# Substitutions in a minibinder against a ferritin/DPS domain-containing protein

The target is a ferritin/DPS domain-containing protein.

Target sequence: MKYGKTKEVLNQLVADLSQLAMVVHQTHWYMRGTNFLKLHPLMDEWMDDLNDQLDEISERLITLDGSPYSTLTEMAEQTGISDEKGSFAKTTPERLAILAKDYRYLAGVYQHGIEVSDVEKDFSTQDIFIGFKTATEKRLWMIQAELNSAPEID

Starting minibinder: QTVTLEEFIEAVREEMGDDPYVLSFAELRFRGRAGESASEESAARILDIFKGNAERAGLLAER

Predicted structure:
């Protein structure tokens, strides 16, 4: 199949971006405590960015004559991101650690996409992966910076 | 009984061959979903999903 590995990564990203957006929603809803007034509205921005990535990734897959996952069942089955029920018991540092883990995974999927699109010579898709990997790494840096300044007394 | 990441990758190699991109992608997804180890049931499910995706993409060698 032409672009088979690239298309597989695109569809994996459809599931992963969908699940990570839900994790960011969960963080938005359940977060309490230190830095709430700053972090709570920031989650809206992060959800919007993930939805923008999802739109571009899914439409690129369609452009390559692929079929994006499009049901909650498919997203849950295919994602490499763990799901967990929301809880008010987690601290802000614990929630940020979960986001860091998930954004690190996402950056890894984009990196894998860069590698397979290079082999398959799909440089247009590669360009998309490069741009979104850069954005994902910037987000990861911001999460890590917040973790290092977060109070650890609670 | 648990299945380690290394055991999972050996199962992928057995089922799907030695393509380094297939193997590295399988490792990435297992780490994301399960970390360093999973129950036998979870590992089998992850492998089955990964095989189905690869088959759909035309990446599996015929036997």
């Amino acid at each position: 199949m032409k672009y088979g590995k690239t298309k597989e990564v695109l569809n994996q990203l459809v599931a992963d971006l969908s699940q990570l957006a839900m994790v960011v929603h969960q963080t938005h809803w359940y977060m309490r405590g230190t830095n709430f007034l700053k972090l709570h509205p920031l989650m809206d921005e992060w959800m919007d960015d993930l939805n923008d990535q999802l739109d571009e990734i899914s439409e690129r897959l369609i452009t390559l004559d692929g079929s994006p996952y499009s049901t909650l069942t498919e997203m849950a089955e295919q994602t490499g991101i763990s799901d967990e029920k929301g809880s008010f018991a987690k601290t802000t540092p614990e929630r940020l650690a979960i986001l860091a883990k998930d954004y690190r995974y996402l950056a890894g999927v984009y990196q894998h996409g860069i590698e397979v699109s290079d082999v398959e010579k799909d440089f247009s898709t590669q360009d998309i992966f490069i741009g979104f990997k850069t954005a994902t790494e910037k987000r990861l840096w911001m999460i890590q910076a917040e973790l290092n300044s977060a109070p650890e007394i609670d | 009984q648990t299945v380690t990441l290394e055991e999972f990758i050996e199962a992928v190699r057995e089922e799907m061959g030695d393509d380094p991109y297939v193997l590295s992608f399988a490792e990435l997804r297992f780490r994301g979903r399960a970390g360093e180890s999973a129950s036998e049931e979870s590992a089998a499910r992850i492998l089955d999903i990964f095989k189905g995706n690869a088959e759909r993409a035309g990446l599996l060698a015929e036997r």

All structures and effects on binding here are a prediction model's presumably reasonable guesses, and none is measured.

## Step 1: A57H

A57H, in the binder's third helix, gives a large predicted gain. Alanine only grazes target M1, G4 and E8. Histidine reaches target K7, E8 and N11 and hydrogen-bonds to N11, so the benefit probably comes from filling spare room with a ring suited to polar neighbours. Binder R29 also gains a salt bridge to target E8. This design becomes the parent.

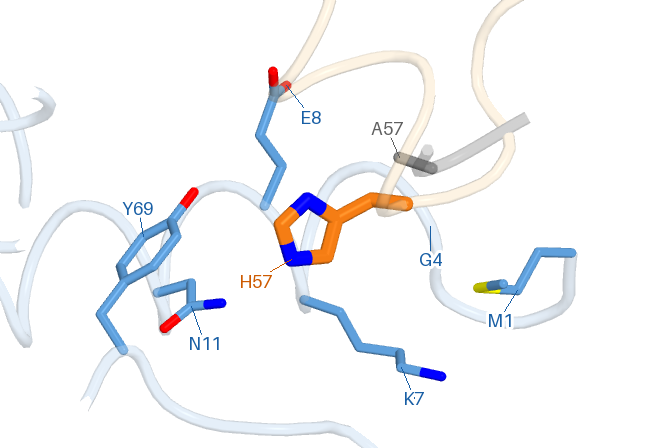
A57H beside target K7, E8 and N11, with the old side chain gray, the new one orange and target residues blue. Only one of the repeated predictions is pictured each time, with dashes for its possible hydrogen bonds; a bond that most other predictions lack is treated as absent in the text.

## Step 2: G32N and N53Y

With G32N and N53Y, computed binding drops sharply. In the parent, binder G32 lies just within reach of target G80, S82, K101 and Y105, while binder N53 meets target E8 and hydrogen-bonds to Y69. The variant cannot be placed reliably. Either larger side chain might crowd the interface, but their effects cannot be separated.

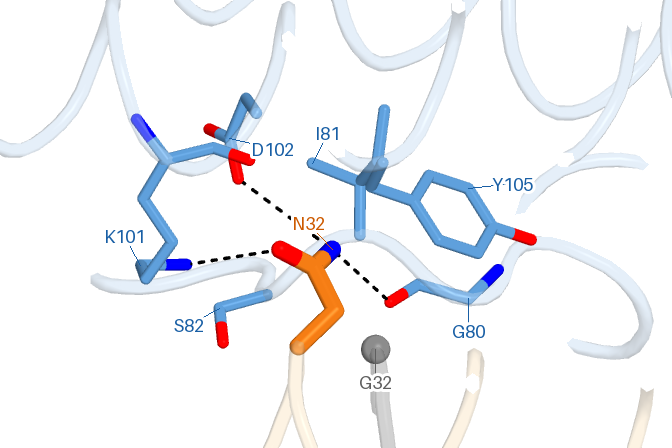
G32N near target G80, S82, K101 and Y105.

## Step 3: F25R

F25R underperforms the parent by a wide margin in silico. From helix 2, phenylalanine covers target E8, V9, Q12, V109 and H112. Arginine keeps H112 and forms a salt bridge with E8, but binder D19 and Y21 both lose hold of target K5. A charge seems poorly suited to this partly nonpolar patch, even with a partner available.

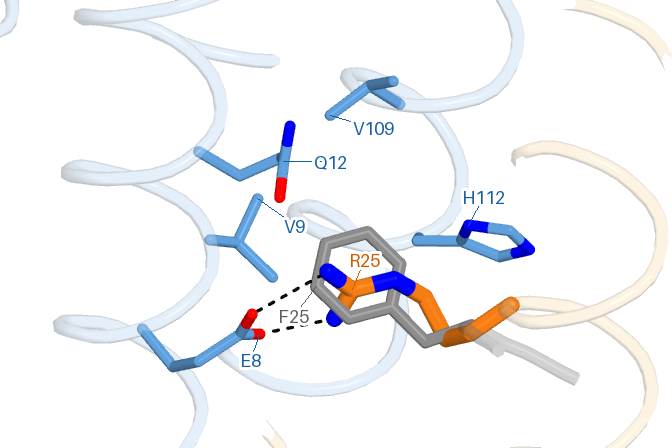
F25R among target E8, V9, Q12, V109 and H112.

## Step 4: F25M and N53S

Together, F25M and N53S bring a predicted gain. Methionine keeps target Q12 and H112 from the old ring's footprint, so reaching the valines appears dispensable. Serine hydrogen-bonds to target E8, where asparagine bonded to Y69. A flexible nonpolar chain and a small polar one may let the helices settle better, though neither can be credited alone. Both join H57 in the new parent.

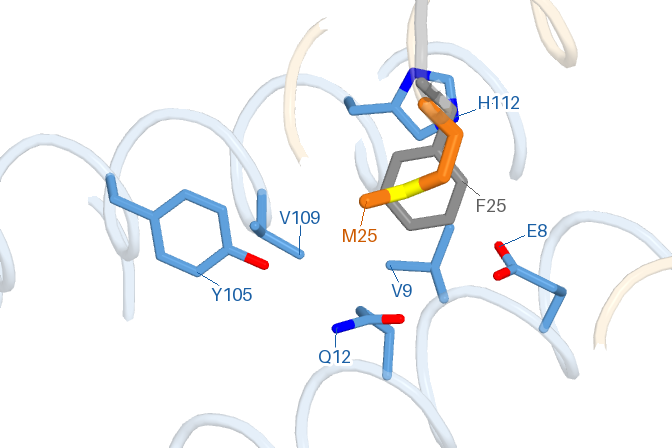
F25M with target V9, Q12, V109 and H112.

## Step 5: S24A and H57A

The pair S24A and H57A produces a large predicted loss. Binder position 24 only skims target H112 with either side chain. Alanine at 57 keeps target E8 but gives up K7 and N11, and the bonds from binder R29 and S53 to E8 disappear. Given step 1, removing the histidine is the likelier cause.

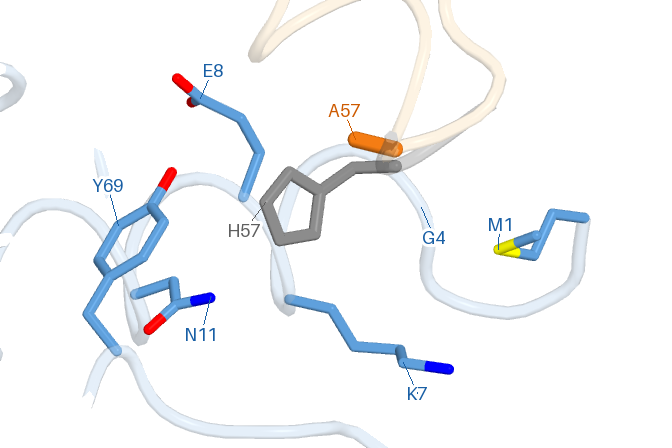
H57A beside target K7, E8 and N11.

## Step 6: Y21F

Computed binding falls steeply with Y21F. Both rings lie against target K5, H112, E115, V116 and V119, and the backbone hydrogen bond to H112 survives, so the contacts do not explain the result. Tyrosine's hydroxyl may suit the charged edge of this patch.

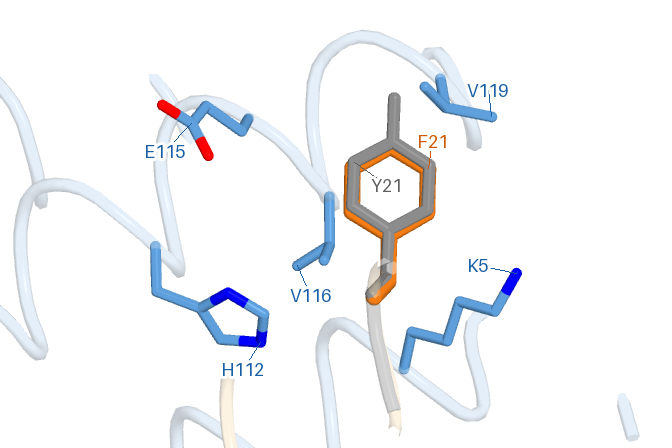
Y21F against target K5, H112, E115, V116 and V119.

## Step 7: Y21F and E55V

Combining Y21F with E55V also leaves the design far behind the parent in silico. Binder E55 has no lasting target contact, and the variant yields no trustworthy complex to inspect. Y21F could account for the loss by itself, leaving the valine's effect unknown.

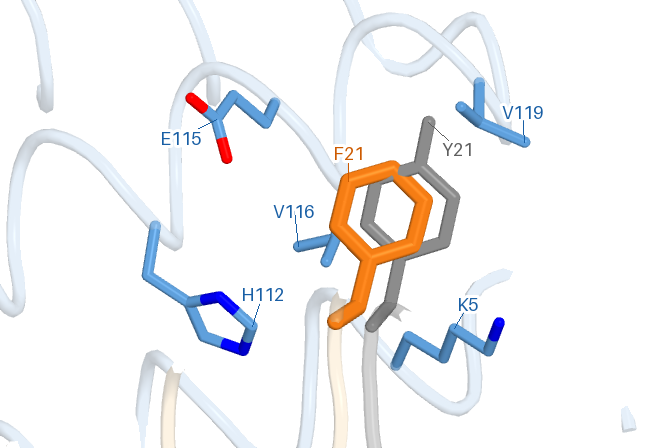
Y21F, made alongside E55V, near target K5, H112 and V116.

## Step 8: L28F

L28F causes a large predicted loss. Leucine and phenylalanine both rest on target G108 and H112, and no contact changes elsewhere to explain it. Possibly a rigid, larger ring fits poorly where the binder lies close against a glycine in the target's helix.

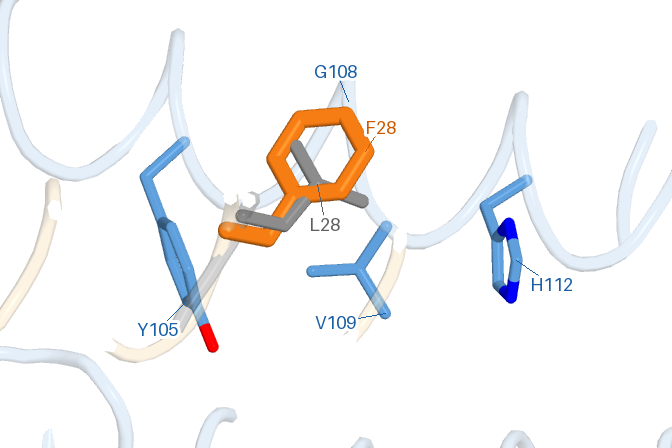
L28F facing target Y105, G108, V109 and H112.

## Step 9: F50L

With F50L, computed binding goes down. Phenylalanine only brushes target E8, and leucine makes no consistent contact. Binder R29, however, loses its salt bridge to target E8 and a hydrogen bond to Q78. The ring may therefore act indirectly, helping to position that arginine.

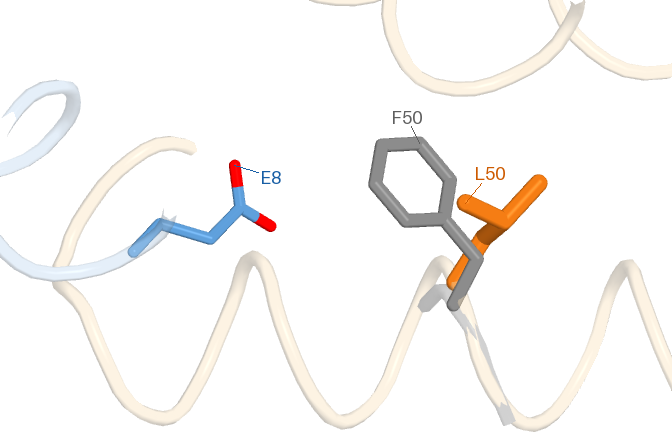
F50L near target E8.

## Step 10: I49T and R56L

I49T with R56L leaves predicted binding about level. Threonine keeps isoleucine's contact with target E77 and meets Q78 through a backbone hydrogen bond. Leucine gives up arginine's salt bridge to target E74, its bond to the S67 backbone and most of its contact with Y69. Those interactions may be dispensable, or offset by new ones such as binder S53's bond to target Y69. The parent is retained.

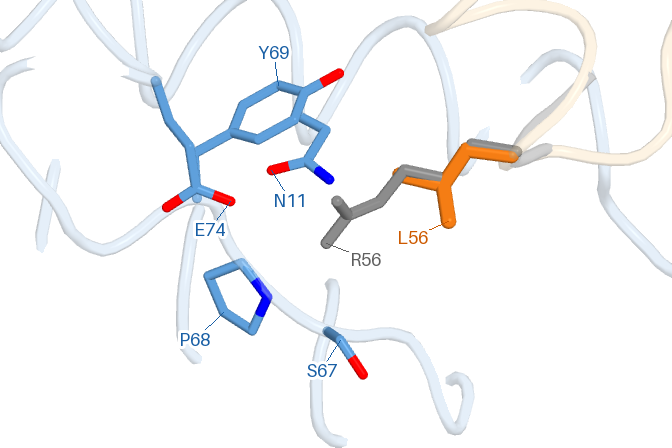
R56L beside target S67, Y69 and E74.

## Step 11: Y21F and H57A

A design carrying Y21F and H57A strongly underperforms in silico. The ring at 21 picks up target V9 but loses E115, V119 and the backbone bond to H112. Alanine again abandons target K7 and N11. In light of steps 1 and 6, both substitutions probably contribute.

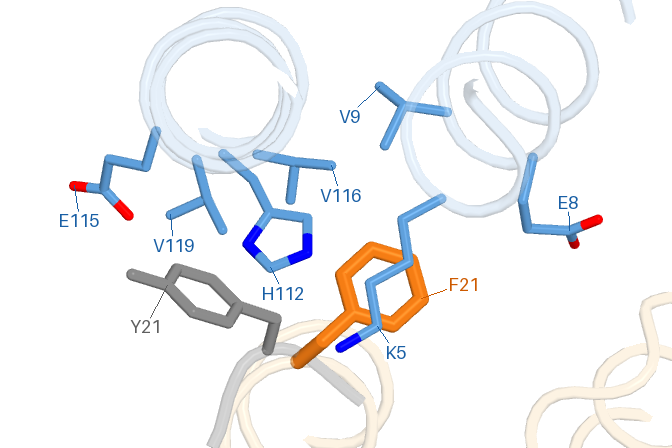
Y21F, made alongside H57A, with target K5, V9, H112, E115 and V119.

## Step 12: R29Q

R29Q sends computed binding far down. The parent's arginine forms a salt bridge with target E8 and hydrogen-bonds to Q12 and Q78, including the latter's backbone. No dependable arrangement emerges for the variant. Glutamine, shorter and neutral, probably cannot tie these two stretches of the target together.

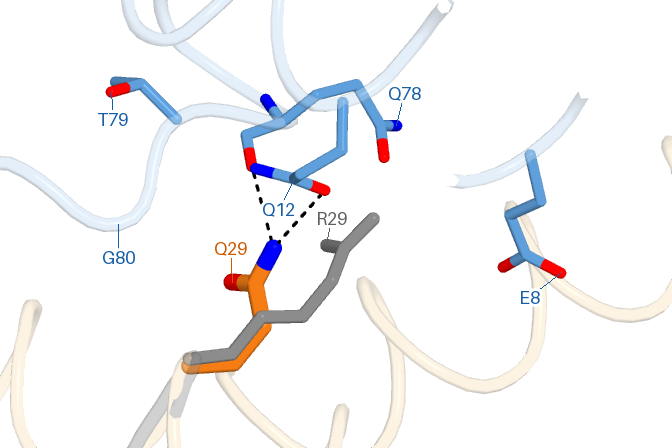
R29Q among target E8, Q12 and Q78.

## Step 13: D19E and R33K

D19E and R33K preserve charge, yet the predicted loss is large. Glutamate keeps the salt bridge to target K5. Lysine retains arginine's bonds to target A76, T79, G80 and S82 but misses the I81 backbone, and binder R29 loses its salt bridge to target E8. Arginine's forked tip may serve this loop better than a single amine, although the longer acid at 19 could share the blame.

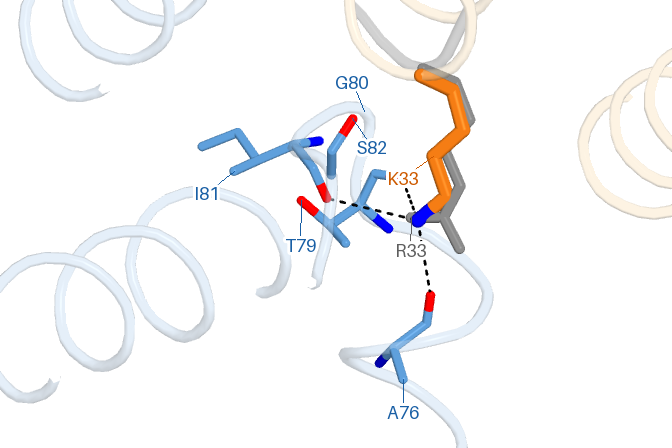
R33K along target A76, T79, G80, I81 and S82.

## Step 14: L59K

L59K fares far worse than the parent in silico. Leucine, in a binder loop, lies over target G4, K5 and E8, whereas the lysine variant's placement is uncertain. Losing a branched nonpolar surface and adding positive charge near target K5 are both plausible causes.

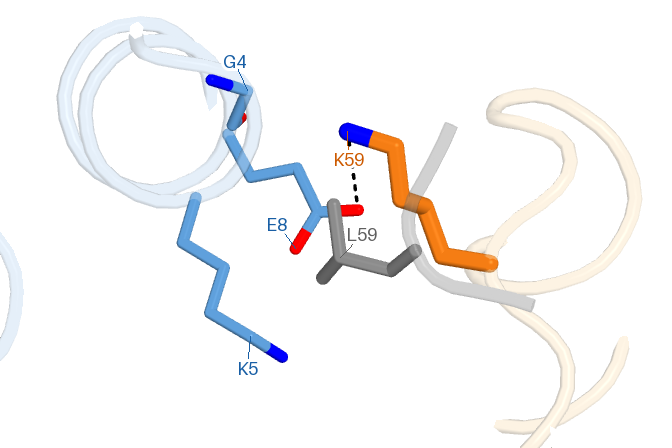
L59K next to target G4, K5 and E8.

## Step 15: R29F

A heavy predicted loss follows R29F, and the model settles on no convincing complex. Phenylalanine offers bulk but cannot reproduce arginine's polar bonds to target E8, Q12 and Q78. With step 12, this suggests the site needs reach, charge and hydrogen-bond donors together.

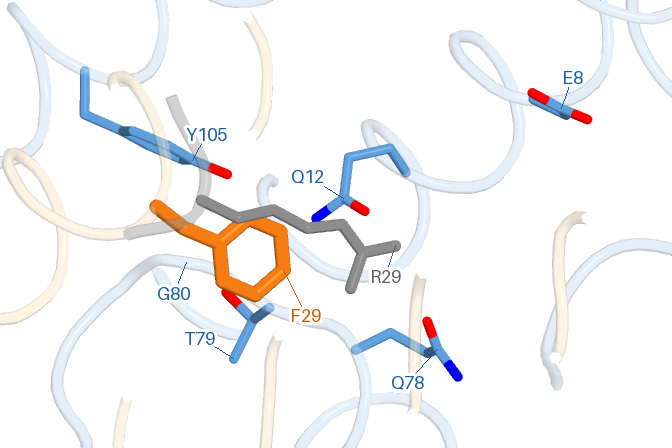
R29F with target E8, Q12, Q78 and Y105.

## Step 16: Y21R

Y21R lowers computed binding greatly. Tyrosine spans target V116 and V119 and their polar neighbours K5, H112 and E115, while the variant's contacts are too uncertain to read. Arginine probably covers the valines poorly and may be repelled by K5.

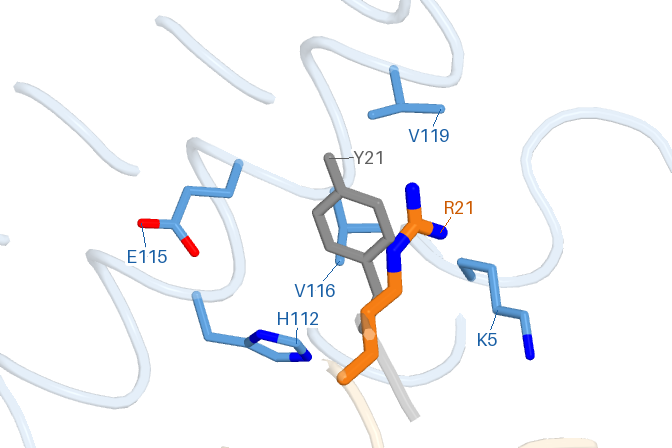
Y21R near target K5, H112, E115, V116 and V119.

## The final design

The best design is the parent from step 4. It carries F25M, N53S and A57H, far outperforms the start in silico, and has a confidently predicted interface.

Final sequence: QTVTLEEFIEAVREEMGDDPYVLSMAELRFRGRAGESASEESAARILDIFKGSAERHGLLAER

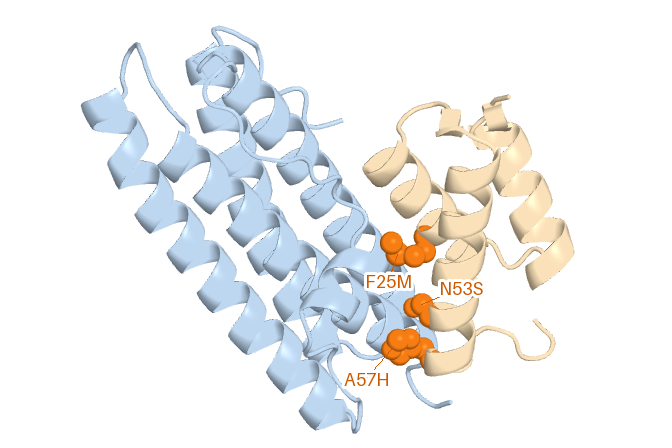
The whole final complex, with the target pale blue, the binder pale orange and the side chains changed by F25M, N53S and A57H as orange spheres.

## What this target wants from a binder

Along binder helix 2, the predictions favor uncharged side chains around target H112: tyrosine at 21, a nonpolar residue such as methionine at 25, and leucine at 28. Further along, they favor arginine at 29 to link target E8, Q12 and Q78, and probably at 33 to bond with the backbone around target T79 and I81.

On helix 3, histidine at 57 is the clearest single predicted gain, reaching target K7 and N11. A small polar residue suits 53, and F50 seems to provide indirect support. In the binder's loops, D19 and L59 meet target K5. Positions 49 and 56 appear more tolerant, at least when changed together.

The predictions argue against positive charge at 21, 25 or 59, phenylalanine at 21, 28 or 29, and enlarging 32 and 53 at once. Even conservative substitutions call for care, since computed binding can fall while a residue keeps all its contacts.